# Changing a minibinder's side chains, mutant by mutant

Our target is a bacterial mannose-6-phosphate isomerase type II C-terminal domain-containing protein.

Target sequence: MMNKIQKPWGHEEIWAQTSNYVGKILVINKGHQLSYQYHQKKEETILVLEGLLEVEFEKSGKREKKILKPGNTFHNPPLQKHRFTALENCRLVEVSTPHLDDVIRLEDNYGRTAE

Starting binder: QKKLVFEVDLNEPDPNALLEQYVYVAVAYERRGQYDEAIRVIKELIERAKGKDDEFSKFMLAHAKVALAALEREKREAEAAAQQ

In silico complex, binder last:
Amino acid sequence: MMNKIQKPWGHEEIWAQTSNYVGKILVINKGHQLSYQYHQKKEETILVLEGLLEVEFEKSGKREKKILKPGNTFHNPPLQKHRFTALENCRLVEVSTPHLDDVIRLEDNYGRTAE
Amino acid sequence: QKKLVFEVDLNEPDPNALLEQYVYVAVAYERRGQYDEAIRVIKELIERAKGKDDEFSKFMLAHAKVALAALEREKREAEAAAQQ
Repeated sequence: MMNKIQKPWGHEEIWAQTSNYVGKILVINKGHQLSYQYHQKKEETILVLEGLLEVEFEKSGKREKKILKPGNTFHNPPLQKHRFTALENCRLVEVSTPHLDDVIRLEDNYGRTAE
Repeated sequence: QKKLVFEVDLNEPDPNALLEQYVYVAVAYERRGQYDEAIRVIKELIERAKGKDDEFSKFMLAHAKVALAALEREKREAEAAAQQ
């Protein structure tokens, strides 16, 4: 069963969860963004289903941006700092390792960096 | 039960990308429960990042120290569970 989890930028829907993996849908409202964040153990890959997504990330010490369209994917290994911004209303599929609480927020427009 | 070997590519010319590989290899060993191997790899990461002044190396060193403590705890927990 899918569970909706409300977020300041939209919502998440968990559609799969086992001891080995988690599958989520992320719905990000146009003009909103997730935290600039990284994970200590969690590894994830997203697939854009709908919209236009800006991904800001840091790889090997270099901060970069990409624009993703439907069908594009993006991989976040552990420790890769990243942020998703919806340039249009976005729907993403995320698959990940089962580290649900593993997030460290570096920058957050919604005041959550103390978490 | 078969142990796998994961390796860091020491021919990697970007020193920051090399540090990233140590993390990926350690996580691969951890996911398999090969904790001694994961710990060895994290200790090597610490040695390679230690003493460097750039922000990326400092970030990686801080992570490696936390990861080492967590891996040592996971190893003890796995050993305790196996005795039950």

The structures and effects we discuss are a model's predictions, plausible but untested by experiment.

## Valine 23 to methionine, tyrosine 24 to lysine, phenylalanine 59 to arginine

On the binder's first helix, Val23 touches target Leu79, and Tyr24 target Pro77. On its third, Phe59 rests against target Tyr38, Leu79 and Lys81. With all three changed, predicted affinity falls sharply. No reliable pose emerges, perhaps because positive charges suit these largely nonpolar contacts poorly. The starting binder remains our parent sequence.

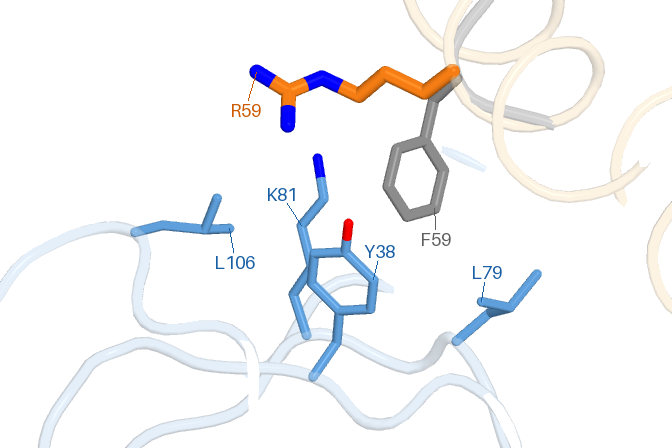
Phenylalanine 59 (gray) to arginine (orange), overlaid on the parent's pose, with target Tyr38, Leu79 and Lys81 in blue. Dashes in these pictures mark polar contacts in a single prediction; the text counts only contacts that most of the models share.

## Valine 23 to glycine

Now only Val23 changes, beside target Leu79. This mutant is predicted to bind far more weakly, and its placement is uncertain. Glycine probably costs both a hydrophobic contact and some helix stability.

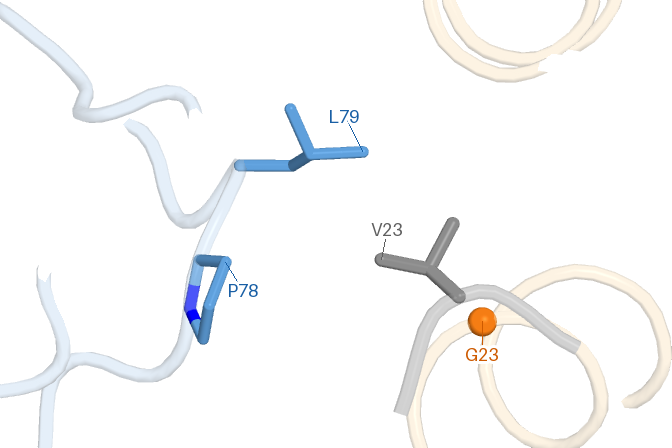
Valine 23 to glycine, near target Pro78 and Leu79.

## Alanine 26 to serine, phenylalanine 56 to tyrosine, histidine 63 to tyrosine

Ala26, on the first helix, has no lasting target contact. On the third, Phe56 meets target Ser60 and Gly61, and His63 meets target Gln40 and Leu79. The modelled interface improves, and this becomes the parent sequence.

Ser26 remains unengaged and Tyr56 keeps the same partners. Tyr63 adds hydrogen bonds with target Gln40, which binder Val66 now touches too. Those bonds may explain the gain, but we cannot separate the three changes.

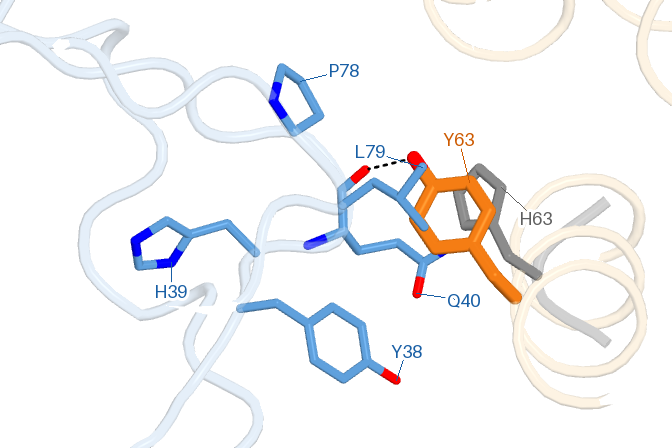
Histidine 63 to tyrosine, among target Tyr38, Gln40 and Leu79.

## Phenylalanine 59 to methionine, tyrosine 63 to tryptophan

Both original rings lie against target Leu79, a helical turn apart. Replacing them is expected to reduce affinity greatly. The model finds no convincing arrangement; methionine lacks a flat face, and tryptophan may be too bulky here.

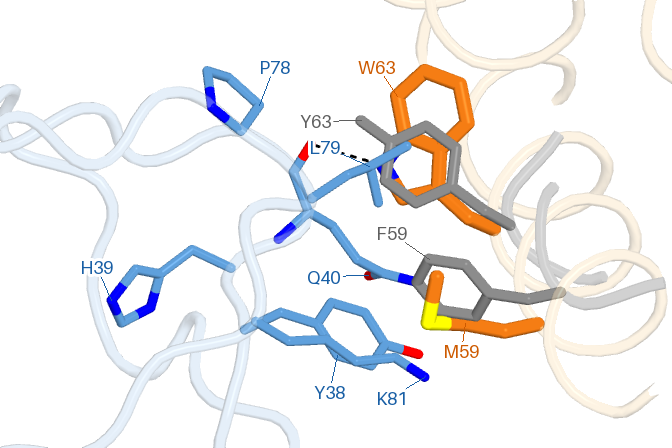
Phenylalanine 59 to methionine and tyrosine 63 to tryptophan, with target Tyr38, Gln40 and Leu79.

## Tyrosine 63 to asparagine, valine 66 to alanine

Tyr63 and Val66 both engage target Gln40 from the third helix. When both shrink, predicted affinity is essentially unchanged, and we keep the parent sequence. Asn63 touches only target Leu79, and Ala66 has no regular partner. So the Gln40 contacts appear dispensable, at least in this combination.

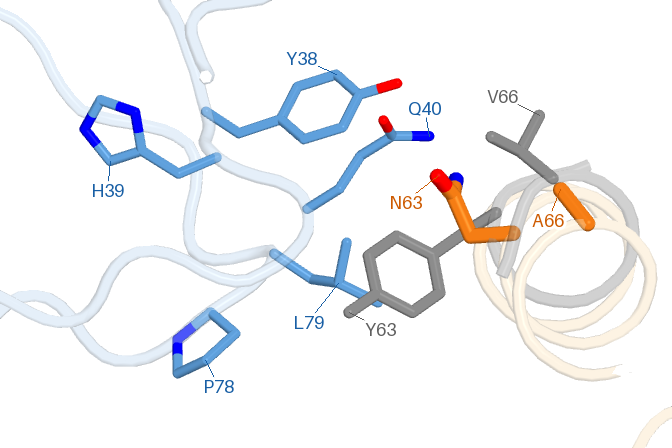
Tyrosine 63 to asparagine and valine 66 to alanine, beside target Gln40 and Leu79.

## Tyrosine 24 to glutamate, glutamate 30 to aspartate, valine 66 to tryptophan

Tyr24 contacts target Pro77, Glu30 on the same helix forms a salt bridge with target Lys41, and Val66 meets target Gln40. Here the modelled interface deteriorates badly.

Asp30 keeps the bridge and Trp66 reaches target Gln40 and Lys41, but Glu24 disengages. Binder Tyr63 loses a hydrogen bond to Gln40, while binder Arg31 trades packing against target Glu43 for a bond to Lys41's backbone. Losing the ring against proline plausibly contributes.

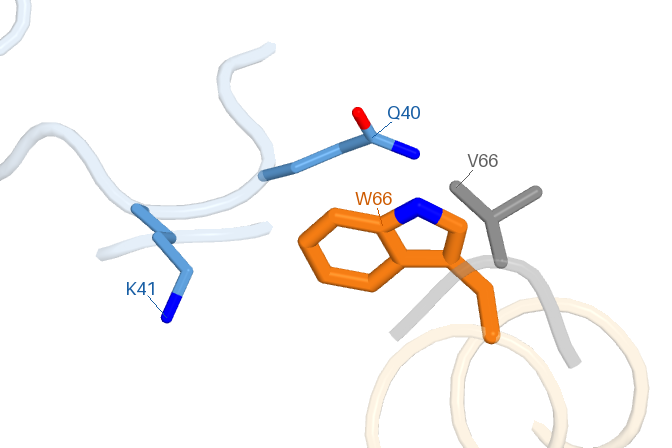
Valine 66 to tryptophan, with target Gln40 and Lys41.

## Tyrosine 56 to histidine, tyrosine 63 to serine, glutamate 74 to threonine

Along the third helix, Tyr56 touches target Ser60 and Gly61, Tyr63 bonds to target Gln40, and Glu74 pairs with target Lys41. Predicted affinity falls steeply. No dependable pose remains, possibly because aromatic surface and a salt bridge go together.

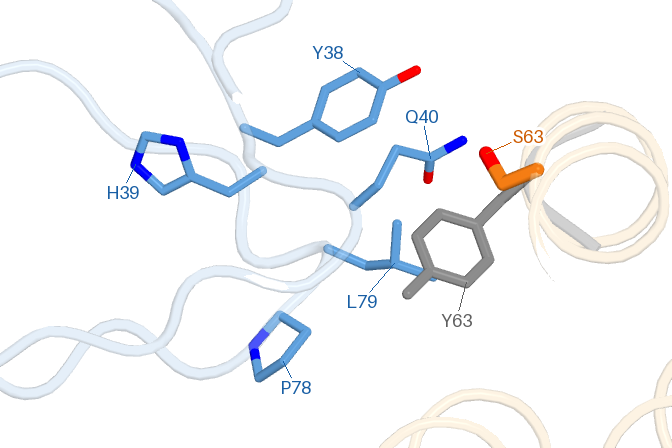
Tyrosine 63 to serine, near target Tyr38, Gln40 and Leu79.

## Alanine 70 to asparagine

Ala70, also on the third helix, only grazes target Lys41. The mutant is predicted to bind more tightly, so Asn70 joins the parent sequence. It merely brushes target Gln40, and the contacts do not explain the gain.

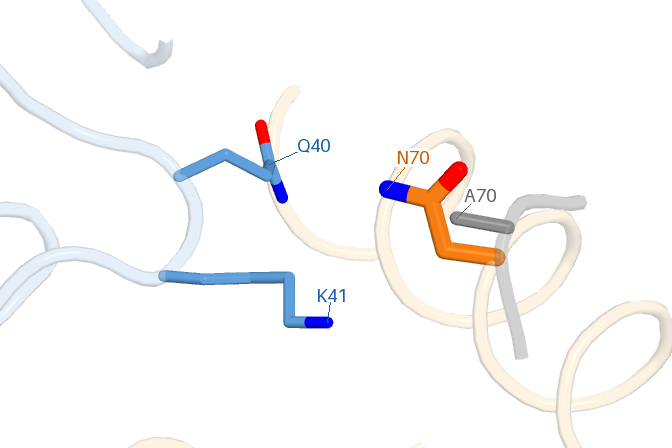
Alanine 70 to asparagine, beside target Gln40 and Lys41.

## Phenylalanine 59 to leucine, tyrosine 63 to lysine

We return to the two rings on target Leu79. This pair of changes is expected to reduce affinity severely. The binder cannot be placed with confidence; leucine may fill too little space, and lysine brings charge toward a hydrophobic side chain.

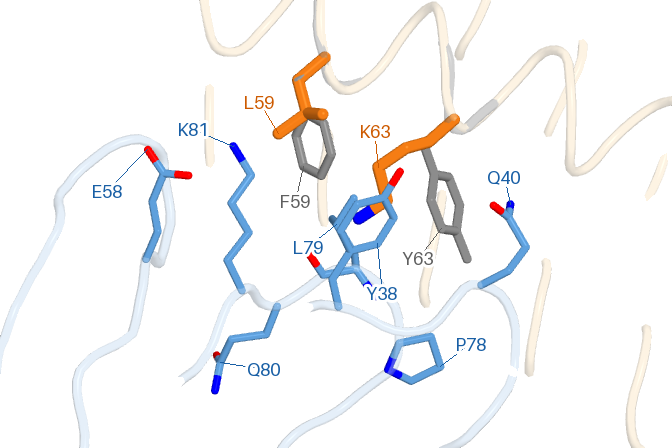
Phenylalanine 59 to leucine and tyrosine 63 to lysine, overlaid on the parent's pose by target Tyr38, Gln40 and Leu79.

## Phenylalanine 59 to methionine, tyrosine 63 to arginine, glutamate 74 to proline

The same rings change along with Glu74, the partner of target Lys41. Predicted binding is much weaker, with no trustworthy pose. Beyond the missing rings and negative charge, proline may disrupt the helix.

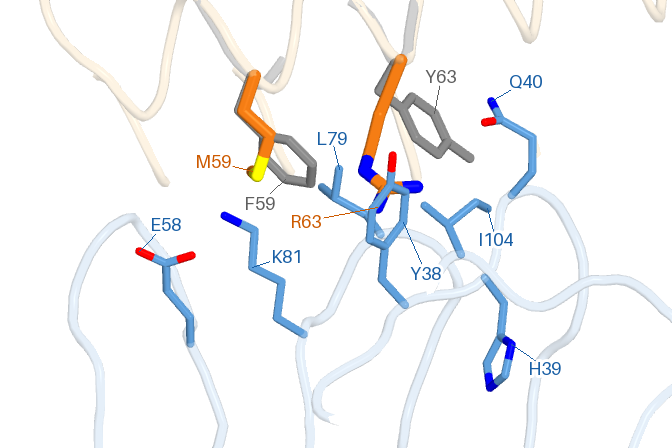
Phenylalanine 59 to methionine and tyrosine 63 to arginine, superimposed on the parent's pose near target Tyr38, Gln40 and Leu79.

## Phenylalanine 59 to tyrosine

What does one added hydroxyl do to the ring facing target Tyr38, Leu79 and Lys81? Predicted affinity plunges, and the binding geometry becomes unclear. This site may lack room for the hydroxyl, or bury it without a hydrogen-bond partner.

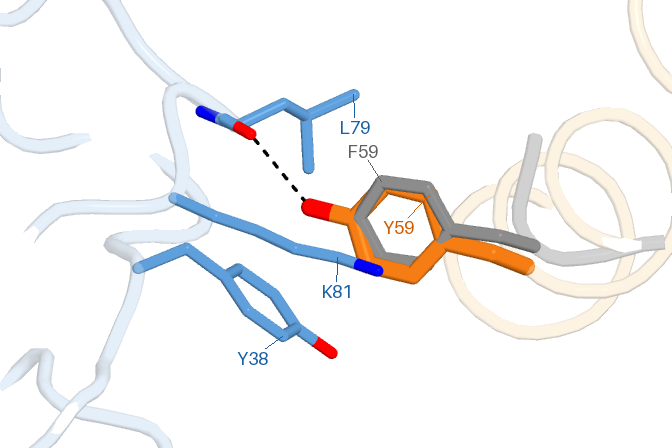
Phenylalanine 59 to tyrosine, among target Tyr38, Leu79 and Lys81.

## Valine 8 to isoleucine, phenylalanine 59 to proline

Val8 sits in a binder loop without a consistent target contact, while Phe59 lies by target Tyr38 and Leu79. The modelled interface deteriorates drastically, leaving no credible pose. Proline is the likelier culprit, since it removes the ring and tends to break helices.

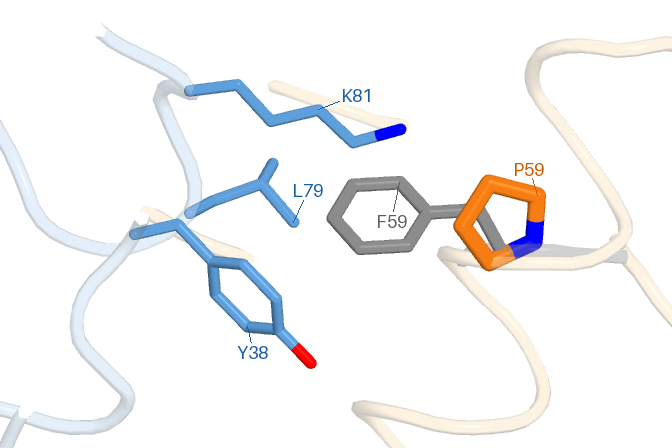
Phenylalanine 59 to proline, overlaid on the parent's pose with target Tyr38, Leu79 and Lys81.

## Glutamate 20 to leucine, arginine 31 to glutamine

On the first helix, Glu20 hydrogen-bonds to target Ser60, and Arg31 forms a salt bridge with target Glu43. This mutant is predicted to bind more weakly. It also docks differently: Leu20 meets target Trp15, Ala16 and Tyr21 through Gly23, and Gln31 meets target His75. The original polar pairs may help specify where the binder sits.

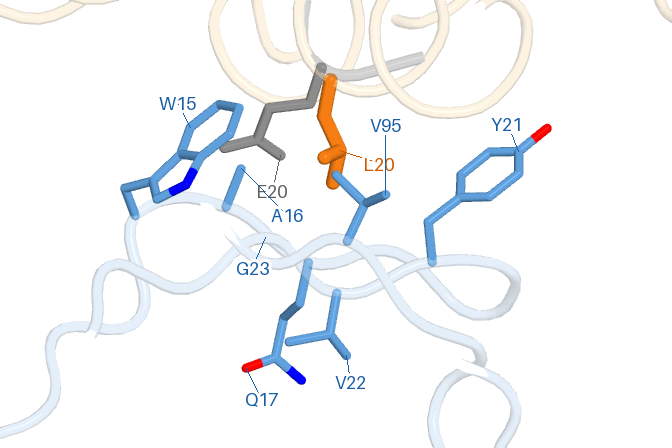
Glutamate 20 to leucine, with the parent overlaid on the mutant's pose near target Trp15, Ala16 and Tyr21.

## Tyrosine 24 to phenylalanine, alanine 67 to tyrosine

Tyr24 leans on target Pro77, and Ala67, on the third helix, just reaches target Gln40. Predicted affinity falls a long way, and the model cannot settle the complex. The missing hydroxyl, crowding at position 67, or both could be responsible.

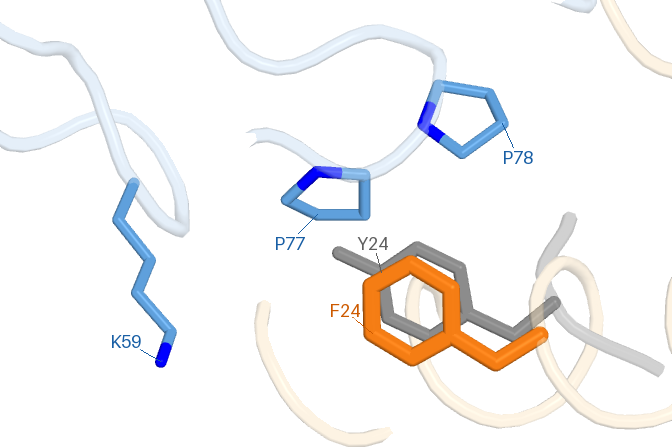
Tyrosine 24 to phenylalanine, beside target Lys59, Pro77 and Pro78.

## Valine 66 to serine

This time Val66, against target Gln40, changes alone. The change is expected to reduce affinity greatly, and leaves the pose in doubt. Lost packing is an incomplete explanation, since alanine is tolerated alongside Asn63 in the earlier parent sequence. Serine's polarity or weaker helix preference may matter.

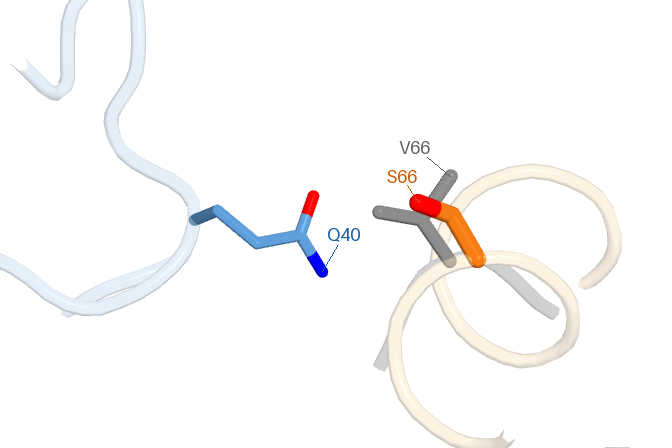
Valine 66 to serine, superimposed on the parent's pose beside target Gln40.

## Phenylalanine 59 to glutamate, tyrosine 63 to methionine

Between them, these rings cover target Tyr38, Gln40, Leu79 and Lys81. The mutant is predicted to bind much more weakly, without a well-defined placement. Burying glutamate probably costs more than the nearby lysine could repay, though methionine may contribute.

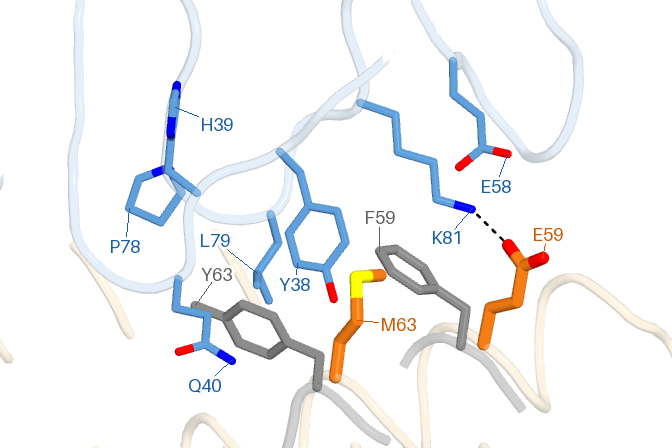
Phenylalanine 59 to glutamate and tyrosine 63 to methionine, with target Tyr38, Gln40, Leu79 and Lys81.

## Valine 27 to isoleucine, arginine 32 to asparagine

On the first helix, Val27 skims target Pro78, and Arg32 has no stable target partner. Predicted affinity rises, and we keep both changes.

Ile27 now sits against Pro78, while binder Tyr24 gains packing and a hydrogen bond to that proline's backbone. Binder Arg31 loses its packing against target Glu43 but retains the salt bridge. Isoleucine's extra carbon plausibly fills a gap, although Asn32, still unengaged, could help indirectly.

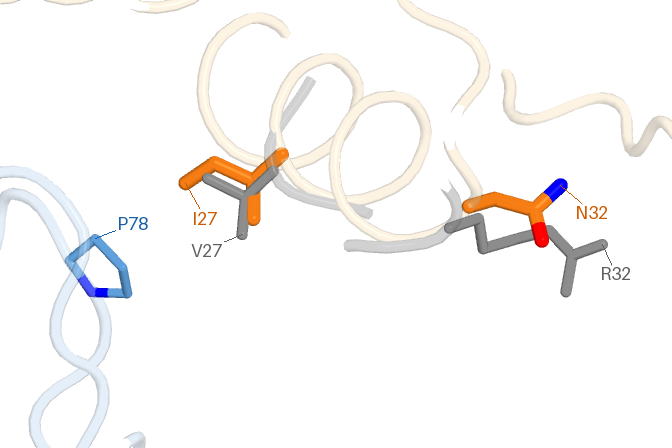
Valine 27 to isoleucine and arginine 32 to asparagine, with target Pro78.

## What this target wants from a binder

The best design carries Ser26, Ile27, Asn32, Tyr56, Tyr63 and Asn70. Its interface is modelled confidently, and it is predicted to bind far more tightly than the starting binder.

Best sequence: QKKLVFEVDLNEPDPNALLEQYVYVSIAYERNGQYDEAIRVIKELIERAKGKDDEYSKFMLAYAKVALANLEREKREAEAAAQQ

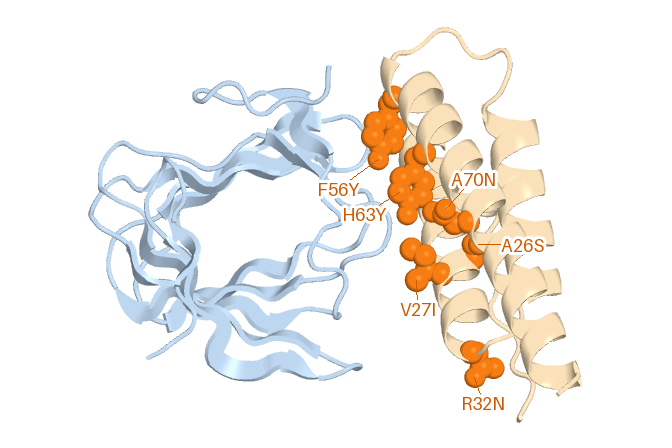
The whole complex, with the target pale blue, the binder pale orange and the changed side chains as orange spheres.

The predictions favor a hydrophobic center around the target's Pro77–Leu79 loop and Tyr38, supplied by binder Val23, Tyr24, Ile27, Phe59, Met60 and Tyr63. Phenylalanine looks especially important at 59, where even tyrosine is costly. Position 63 appears more flexible, accepting asparagine alongside Ala66.

Around that center, they favor Asn16, Glu20 and an aromatic residue 56 by target Ser60, a small nonpolar residue 66 and Asn70 near target Gln40, and complementary charges: Glu30 and Glu74 for target Lys41, and Arg31 for target Glu43.

Single changes argue against glycine at 23, tyrosine at 59 and serine at 66. Combined changes suggest, less certainly, avoiding charges in the hydrophobic center, prolines in the third helix and loss of the outer polar pairs.